# Nanobody variants against HypC

The target is HypC, a hydrogenase maturation factor from Pseudomonadota. Every structure and binding outcome here is predicted by computer, not measured.

Target sequence: MCLAIPARVVSVDSDEMAIVALEGIRKPVSTALLEEVAVGDYVLVHVGYALHKLSEEEAERTLQLMAEAGVLAEELEEMAGEPVVGTDA

Starting nanobody: QVQLQESGGGLVQAGGSLRLSCAASGFTSSIDLTGWYRQAPGKEREFVAAIFRDGGLHYADSVKGRFTISRDNAKNTVYLQMNSLKPEDTAVYYCAALYGYYGRPYKYWGQGTQVTVSS

Predicted structure:
Amino acid sequence: MCLAIPARVVSVDSDEMAIVALEGIRKPVSTALLEEVAVGDYVLVHVGYALHKLSEEEAERTLQLMAEAGVLAEELEEMAGEPVVGTDA
Amino acid sequence: QVQLQESGGGLVQAGGSLRLSCAASGFTSSIDLTGWYRQAPGKEREFVAAIFRDGGLHYADSVKGRFTISRDNAKNTVYLQMNSLKPEDTAVYYCAALYGYYGRPYKYWGQGTQVTVSS
Repeated sequence: MCLAIPARVVSVDSDEMAIVALEGIRKPVSTALLEEVAVGDYVLVHVGYALHKLSEEEAERTLQLMAEAGVLAEELEEMAGEPVVGTDA
Repeated sequence: QVQLQESGGGLVQAGGSLRLSCAASGFTSSIDLTGWYRQAPGKEREFVAAIFRDGGLHYADSVKGRFTISRDNAKNTVYLQMNSLKPEDTAVYYCAALYGYYGRPYKYWGQGTQVTVSS
């Protein structure tokens, strides 16, 4: 995973961890750098770390730029290949 | 013992430049990311920039094109070059380092360095 990618928080764990989703793909991320995170928030993720929250509009713009640069499909495939922590995979 | 030491903050006029340093010592494993965050009085902490072990770079939109993050691995130091500074860049700047160990990150913060940009 070479790029930061927006994703939506779908669950929050007690250990500064969350599950995020993009395009039906889920992955665990650390929220250790975030002061507050809630289900439904959008976060920018790189190498399993959520860096900061984004508005929905910012997330959509970032995904658009990744698509224009030709890297979005590759990042989605990388996400799809990783099991979700604490789930049956 | 793990430590992060920020330096390079100060007072500068709008349009000026500063270079912040974050020197890391005492780490027993490779740092996955080093980032800069800032907090102005009465505001939430805000992401500024990050550099990852794999060389990945990320910047907040508000600083893109003006700030550059870089790393000198020989010195275990990460730099933030801040150009074209604006009064809204005024904040305490914190360096953060994270590394993962069996799915759990260990995080460390520096003590912060004040950056003040006068108009």

Numbering is sequential along each chain, not by an antibody scheme. Residues belong to the binder unless marked "target".

In the starting design, D32, L33, L98 and the G100 backbone gather around target Y49. Framework residues Y37 and W109 rest on target L33, while F47, F52 and H58 cover target L51. R104 and K107 form salt bridges with target D15 and E16, respectively. Each variant is made from, and compared with, the best design so far: the incumbent.

## Variant 1

Problem. What do D32V in CDR1 and G100I in CDR3 do?

Solution. The pair is expected to hurt, and no reliable pose emerges. D32 and the G100 backbone hydrogen-bond to target Y49 in the incumbent. Valine lacks a polar side chain, and isoleucine may crowd the loop.

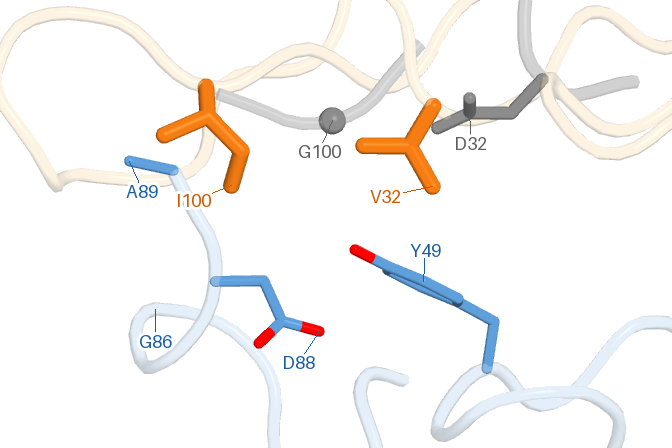
D32V and G100I with target Y49, G86, D88 and A89 (old side chains gray, new ones orange, target blue). In every panel, a dashed line is a polar contact in that particular model; the description keeps to bonds found in a majority of the models.

## Variant 2

Problem. How does L33I in CDR1 fare with Y99K in CDR3?

Solution. It ranks lower, with no dependable pose. L33 lies against target L33 and Y49, while Y99 only grazes the latter. Isoleucine's branching may fit poorly, though lysine could share the blame.

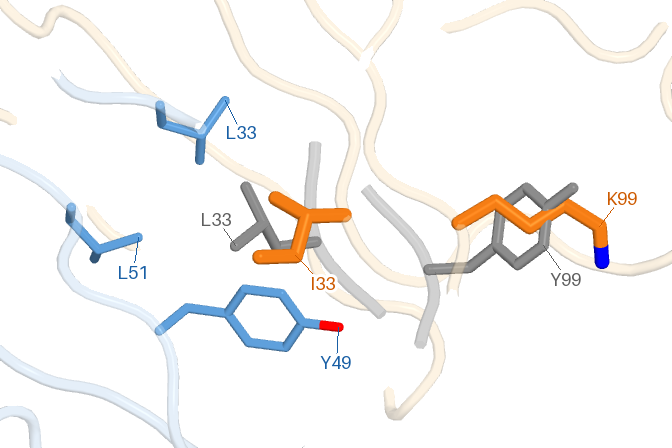
L33I and Y99K with target L33, Y49 and L51.

## Variant 3

Problem. What follows from D32M, G56M and K107T, one in each CDR?

Solution. Binding is less likely by the model, which cannot place the variant confidently. G56 has little contact to lose. The likelier cost is removing D32's hydrogen bond to target Y49 or K107's salt bridge to target E16.

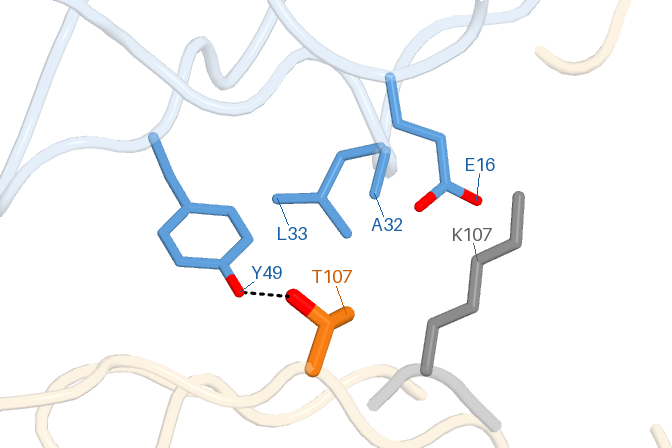
K107T with target E16, A32, L33 and Y49.

## Variant 4

Problem. What does G56M in CDR2 do alone?

Solution. It is expected to help, and joins the incumbent. Glycine hardly reaches target H46, whereas methionine packs against target H46 and L51, plausibly covering exposed nonpolar surface. The pose shifts: D54 gains a hydrogen bond to target H46, and H58 leaves target A4. This points to the other edits as the trouble in variant 3.

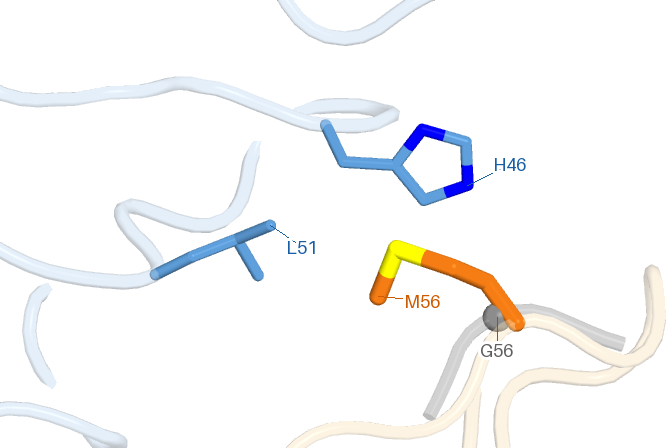
G56M with target H46 and L51.

## Variant 5

Problem. Where do Y99R and R104T, both in CDR3, leave the design?

Solution. It ranks about level, so the incumbent stays. The pose moves, arginine brushes target Y49 as tyrosine does, and threonine gives up R104's contact with target D15. Neither original side chain seems essential.

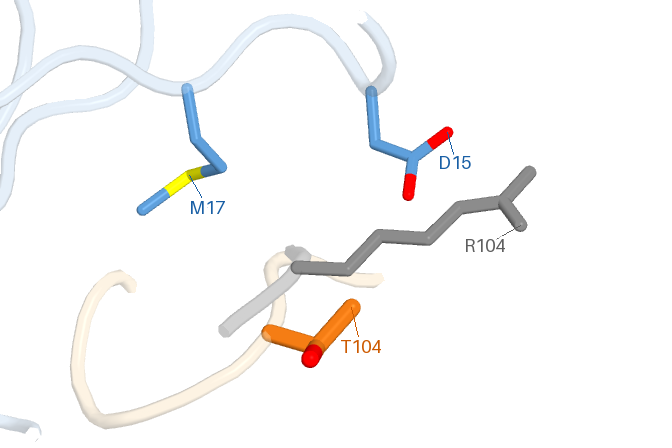
R104T with target D15 and M17.

## Variant 6

Problem. How does H58W in CDR2 combine with Y101V and R104I in CDR3?

Solution. The variant ranks lower. In a shifted pose, tryptophan keeps histidine's contacts with target L51 and H52 and adds target L44. V101 skims target G86, and I104 trades target D15 for a faint touch on target V85. These contacts do not explain the drop.

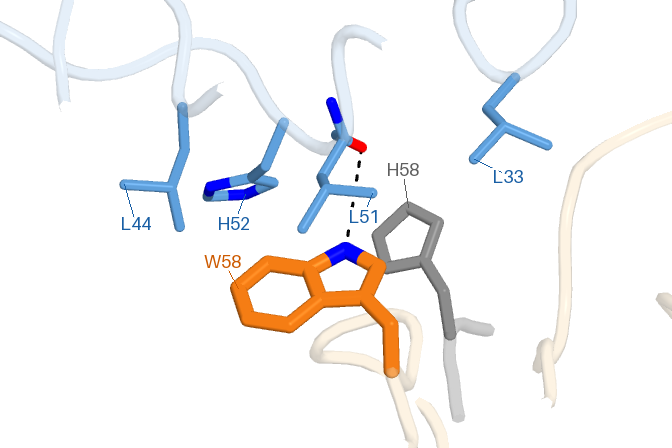
H58W with target L33, L44, L51 and H52.

## Variant 7

Problem. What comes of F52W in CDR2 with G103S in CDR3?

Solution. The model finds binding far less likely and settles on no pose. F52 nestles among target L33, H46, V47, Y49 and L51, where a larger ring may not fit. G103 scarcely meets target M17, but serine could alter the loop's shape.

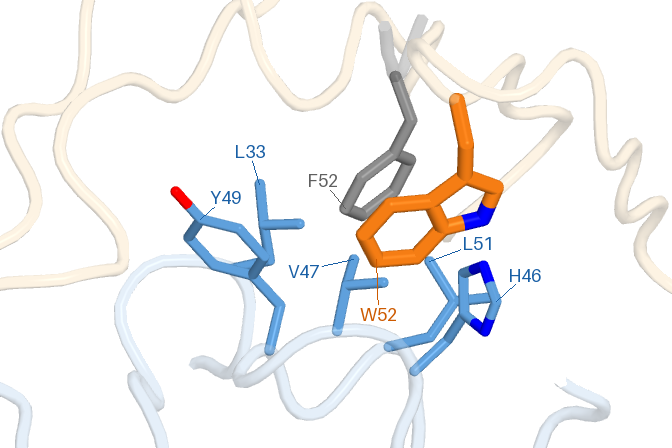
F52W with target L33, H46, V47, Y49 and L51.

## Variant 8

Problem. What is the effect of H58E in CDR2?

Solution. This edit is expected to hurt. Glutamate lies against target L44 and L51 but loses histidine's hydrogen bond to the target L51 backbone and its packing on target H52, which may account for the decline here.

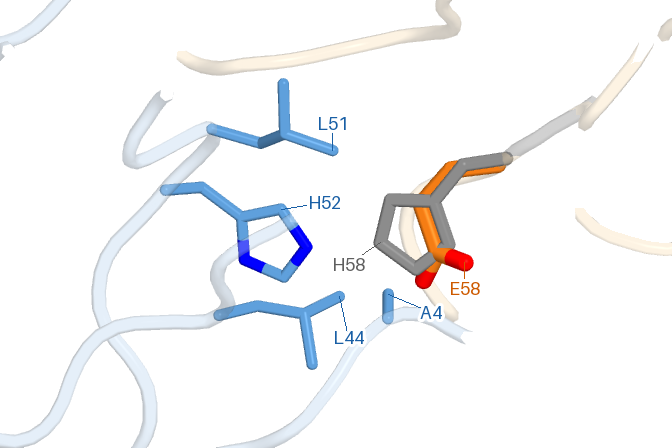
H58E with target A4, L44, L51 and H52.

## Variant 9

Problem. How does the design respond to G100P in CDR3?

Solution. Its rank is essentially unchanged, and glycine stays. The pose shifts, but neither residue holds a steady target contact, which may be why a stiffer backbone is tolerated here.

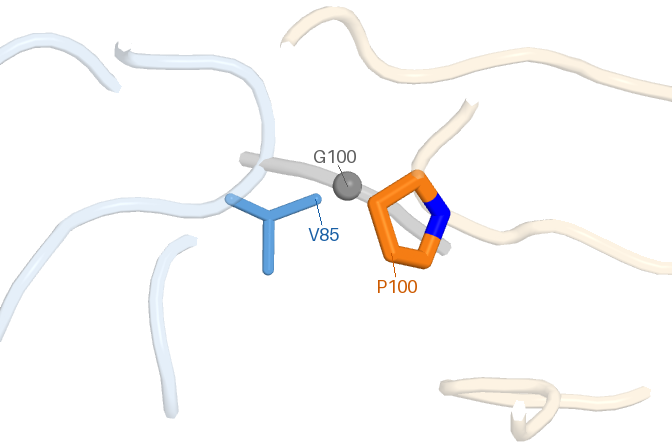
G100P with target V85.

## Variant 10

Problem. What happens with L33D in CDR1 and R53E in CDR2?

Solution. The variant ranks far lower and has no trustworthy pose. L33 rests on target Y49, so a charge there probably spoils nonpolar packing. R53 has no lasting contact, though its charge reversal could also matter.

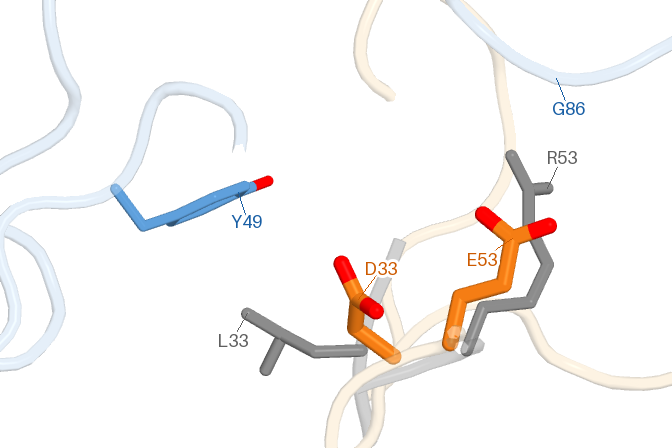
L33D and R53E with target Y49 and G86.

## Variant 11

Problem. How do Y102D and P105S in CDR3 fare?

Solution. Together they make binding more likely, by the model, and both carry forward. Proline only brushes the target, whereas serine, in a shifted pose, packs against target S30 and hydrogen-bonds to it. D102 just reaches target G86, where tyrosine has no steady partner. The new bond may contribute, but neither edit is isolated.

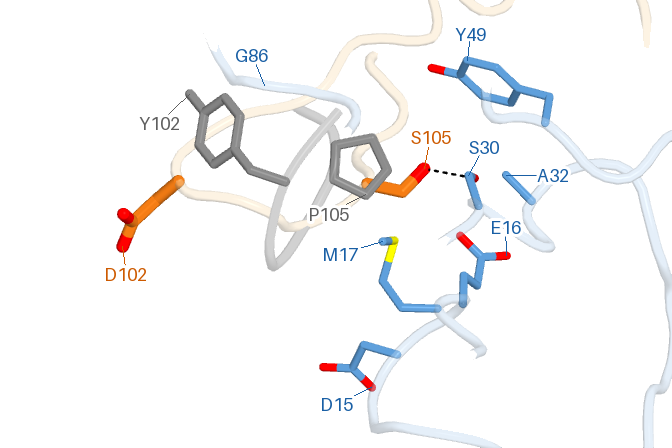
P105S and Y102D with target M17, S30, Y49 and G86.

## Variant 12

Problem. What do L33Y in CDR1 and K107D in CDR3 bring?

Solution. They are expected to hurt badly, leaving the pose uncertain. K107 pairs with target E16 and leans on target A32, so aspartate would probably be repelled. Tyrosine may also be too bulky for leucine's place beside target Y49.

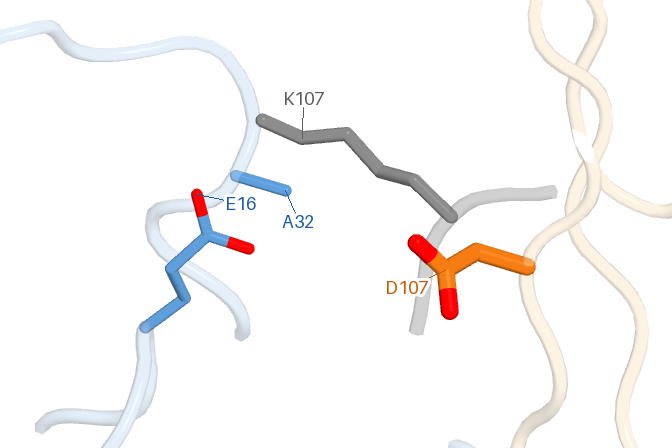
K107D with target E16 and A32.

## Variant 13

Problem. How do D54E and H58E in CDR2 combine with L98M in CDR3?

Solution. The variant ranks higher and becomes the incumbent. Methionine packs against target A32, L33 and Y49, which leucine by now only grazes. E54 keeps the hydrogen bond to target H46, E58 lies on target L44 and L51, and Y37 regains its starting contacts. Since H58E alone ranks lower in variant 8, the gain plausibly comes from its companions or the changed background.

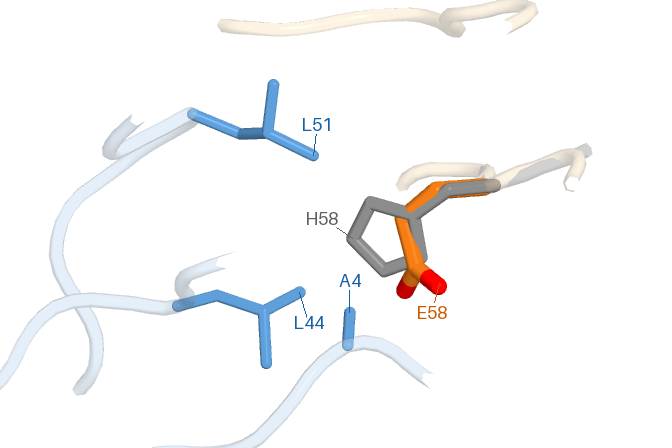
H58E with target A4, L44 and L51.

## Variant 14

Problem. What results from D102Y and S105L in CDR3?

Solution. The edits are expected to help, and both are kept. Leucine exchanges serine's hydrogen bond to target S30 for packing on target Y49 and V85. The restored tyrosine rests on target A89, replacing D102's backbone bond to target G86, and F52 gains contact with target Y49. Nonpolar packing appears to outweigh the lost bonds.

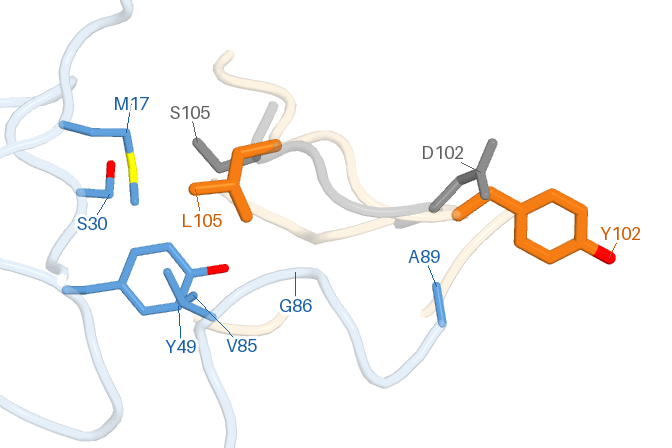
S105L and D102Y with target S30, Y49, V85, G86 and A89.

## Variant 15

Problem. How does E58D in CDR2 fare with M98Y and G100F in CDR3?

Solution. It ranks far lower. The shorter D58 loses firm contact with target L44 and L51, and Y98 loses target L33, although F100 gains packing on target M17, S30 and Y49. The rings may displace the binder: the pose shifts, breaking the hydrogen bonds from Y37 and R45 to the backbone of target L51 and L33.

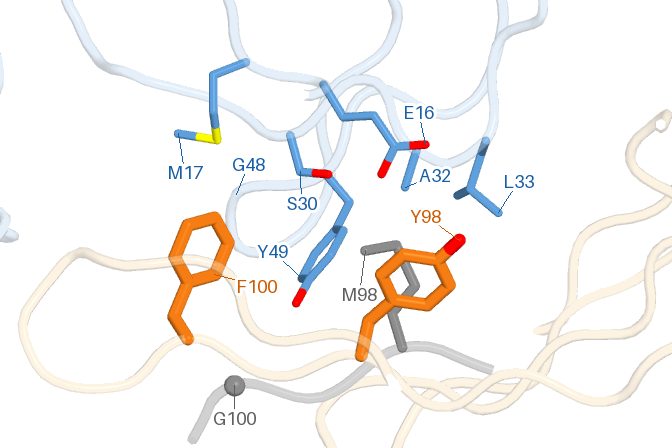
M98Y and G100F with target M17, S30, A32, L33 and Y49.

## Variant 16

Problem. What do G100P and L105Q in CDR3 do together?

Solution. By the model, binding becomes far less likely. Glutamine hydrogen-bonds to target Y49 but loses leucine's contact with target V85. Proline has no steady partner, and G103 loses its backbone bond to target G86. Variant 9 casts suspicion on glutamine, though proline may suit this loop less well now.

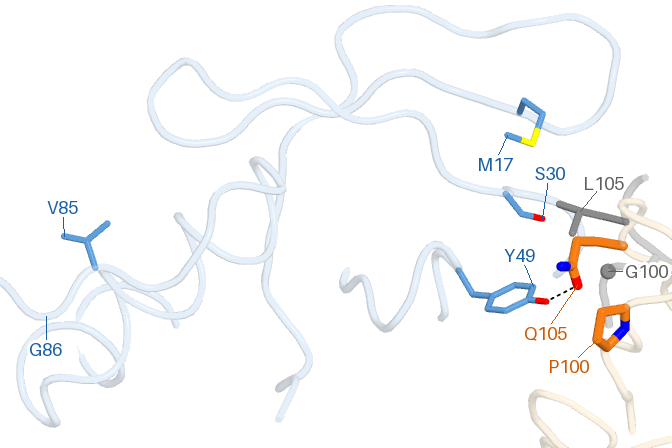
L105Q and G100P with target S30, Y49, V85 and G86.

## Variant 17

Problem. Where do D32V in CDR1 and E58I in CDR2 rank?

Solution. They rank far below the incumbent, with no reliable pose. Valine again removes the side chain that hydrogen-bonds to target Y49, a plausible cause. Branched isoleucine may also fit target L44 and L51 less well than glutamate.

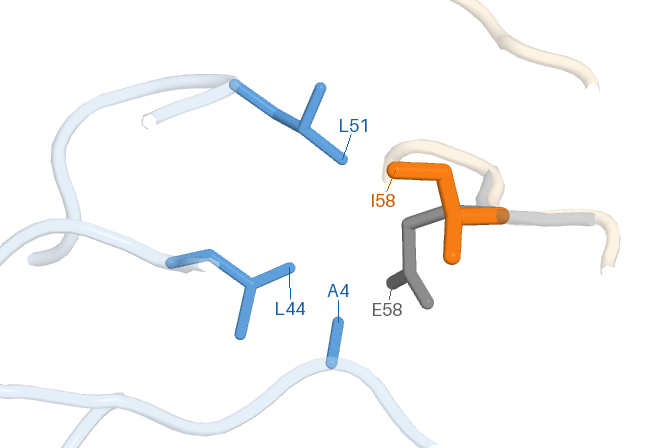
E58I with target A4, L44 and L51.

## Variant 18

Problem. What follows from E54R in CDR2 and L105E in CDR3?

Solution. The pair is expected to hurt greatly. Arginine loses the hydrogen bond to target H46. E105 bonds to target S30 but abandons target Y49 and V85 and sits near target E16, where like charges probably repel.

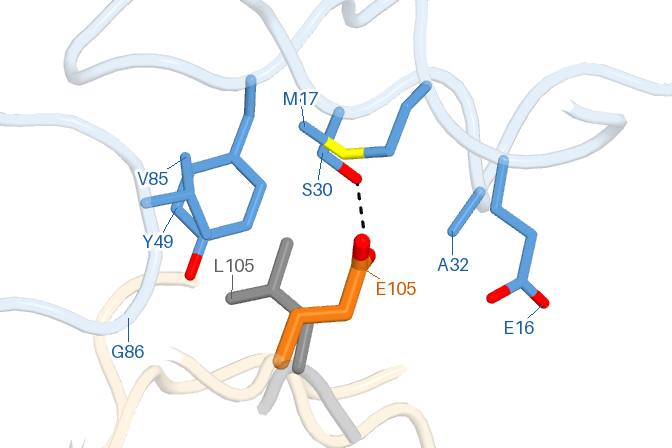
L105E with target E16, S30, Y49 and V85.

## Variant 19

Problem. How does E54D in CDR2 combine with Y102S and L105N in CDR3?

Solution. The variant ranks much lower. D54 still bonds to target H46. S102 swaps packing on target A89 for a backbone hydrogen bond to target D88, and N105 keeps target V85 but loses target Y49. Reduced CDR3 packing is a likely explanation.

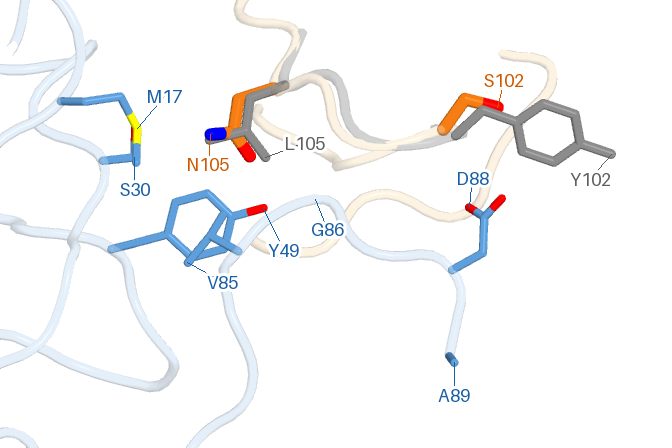
L105N and Y102S with target Y49, V85, D88 and A89.

## The final design and what HypC wants

Variant 14 is the overall best, ranking far above the start with a confidently predicted interface. It carries D54E, G56M, H58E, L98M and P105L.

Final sequence: QVQLQESGGGLVQAGGSLRLSCAASGFTSSIDLTGWYRQAPGKEREFVAAIFREGMLEYADSVKGRFTISRDNAKNTVYLQMNSLKPEDTAVYYCAAMYGYYGRLYKYWGQGTQVTVSS

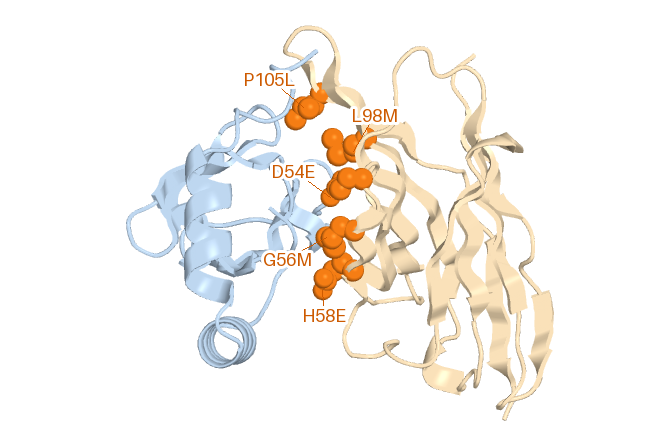
The final complex, with the target pale blue, the binder pale orange and side chains that differ from the start as orange spheres.

The predictions favor nonpolar cover for target L33, Y49 and L51, supplied by binder L33, Y37, F47, F52, M98 and W109. They also favor methionine at 56 against target H46, the only gain traced to a single edit. In CDR3, they prefer leucine at 105, spanning target Y49 and V85, together with tyrosine at 102.

Around this core, the favored polar partners are D32 for target Y49, an acidic side chain at 54 for target H46, and positive R45 and K107 for target E35 and E16. Glutamate at 58 is accepted in combination but shows no benefit alone.

The predictions discourage replacing D32 or K107, putting charge at 33, placing larger rings at 52 or 98, and exchanging L105 for a polar residue. Each warning is an inference from variants carrying several edits.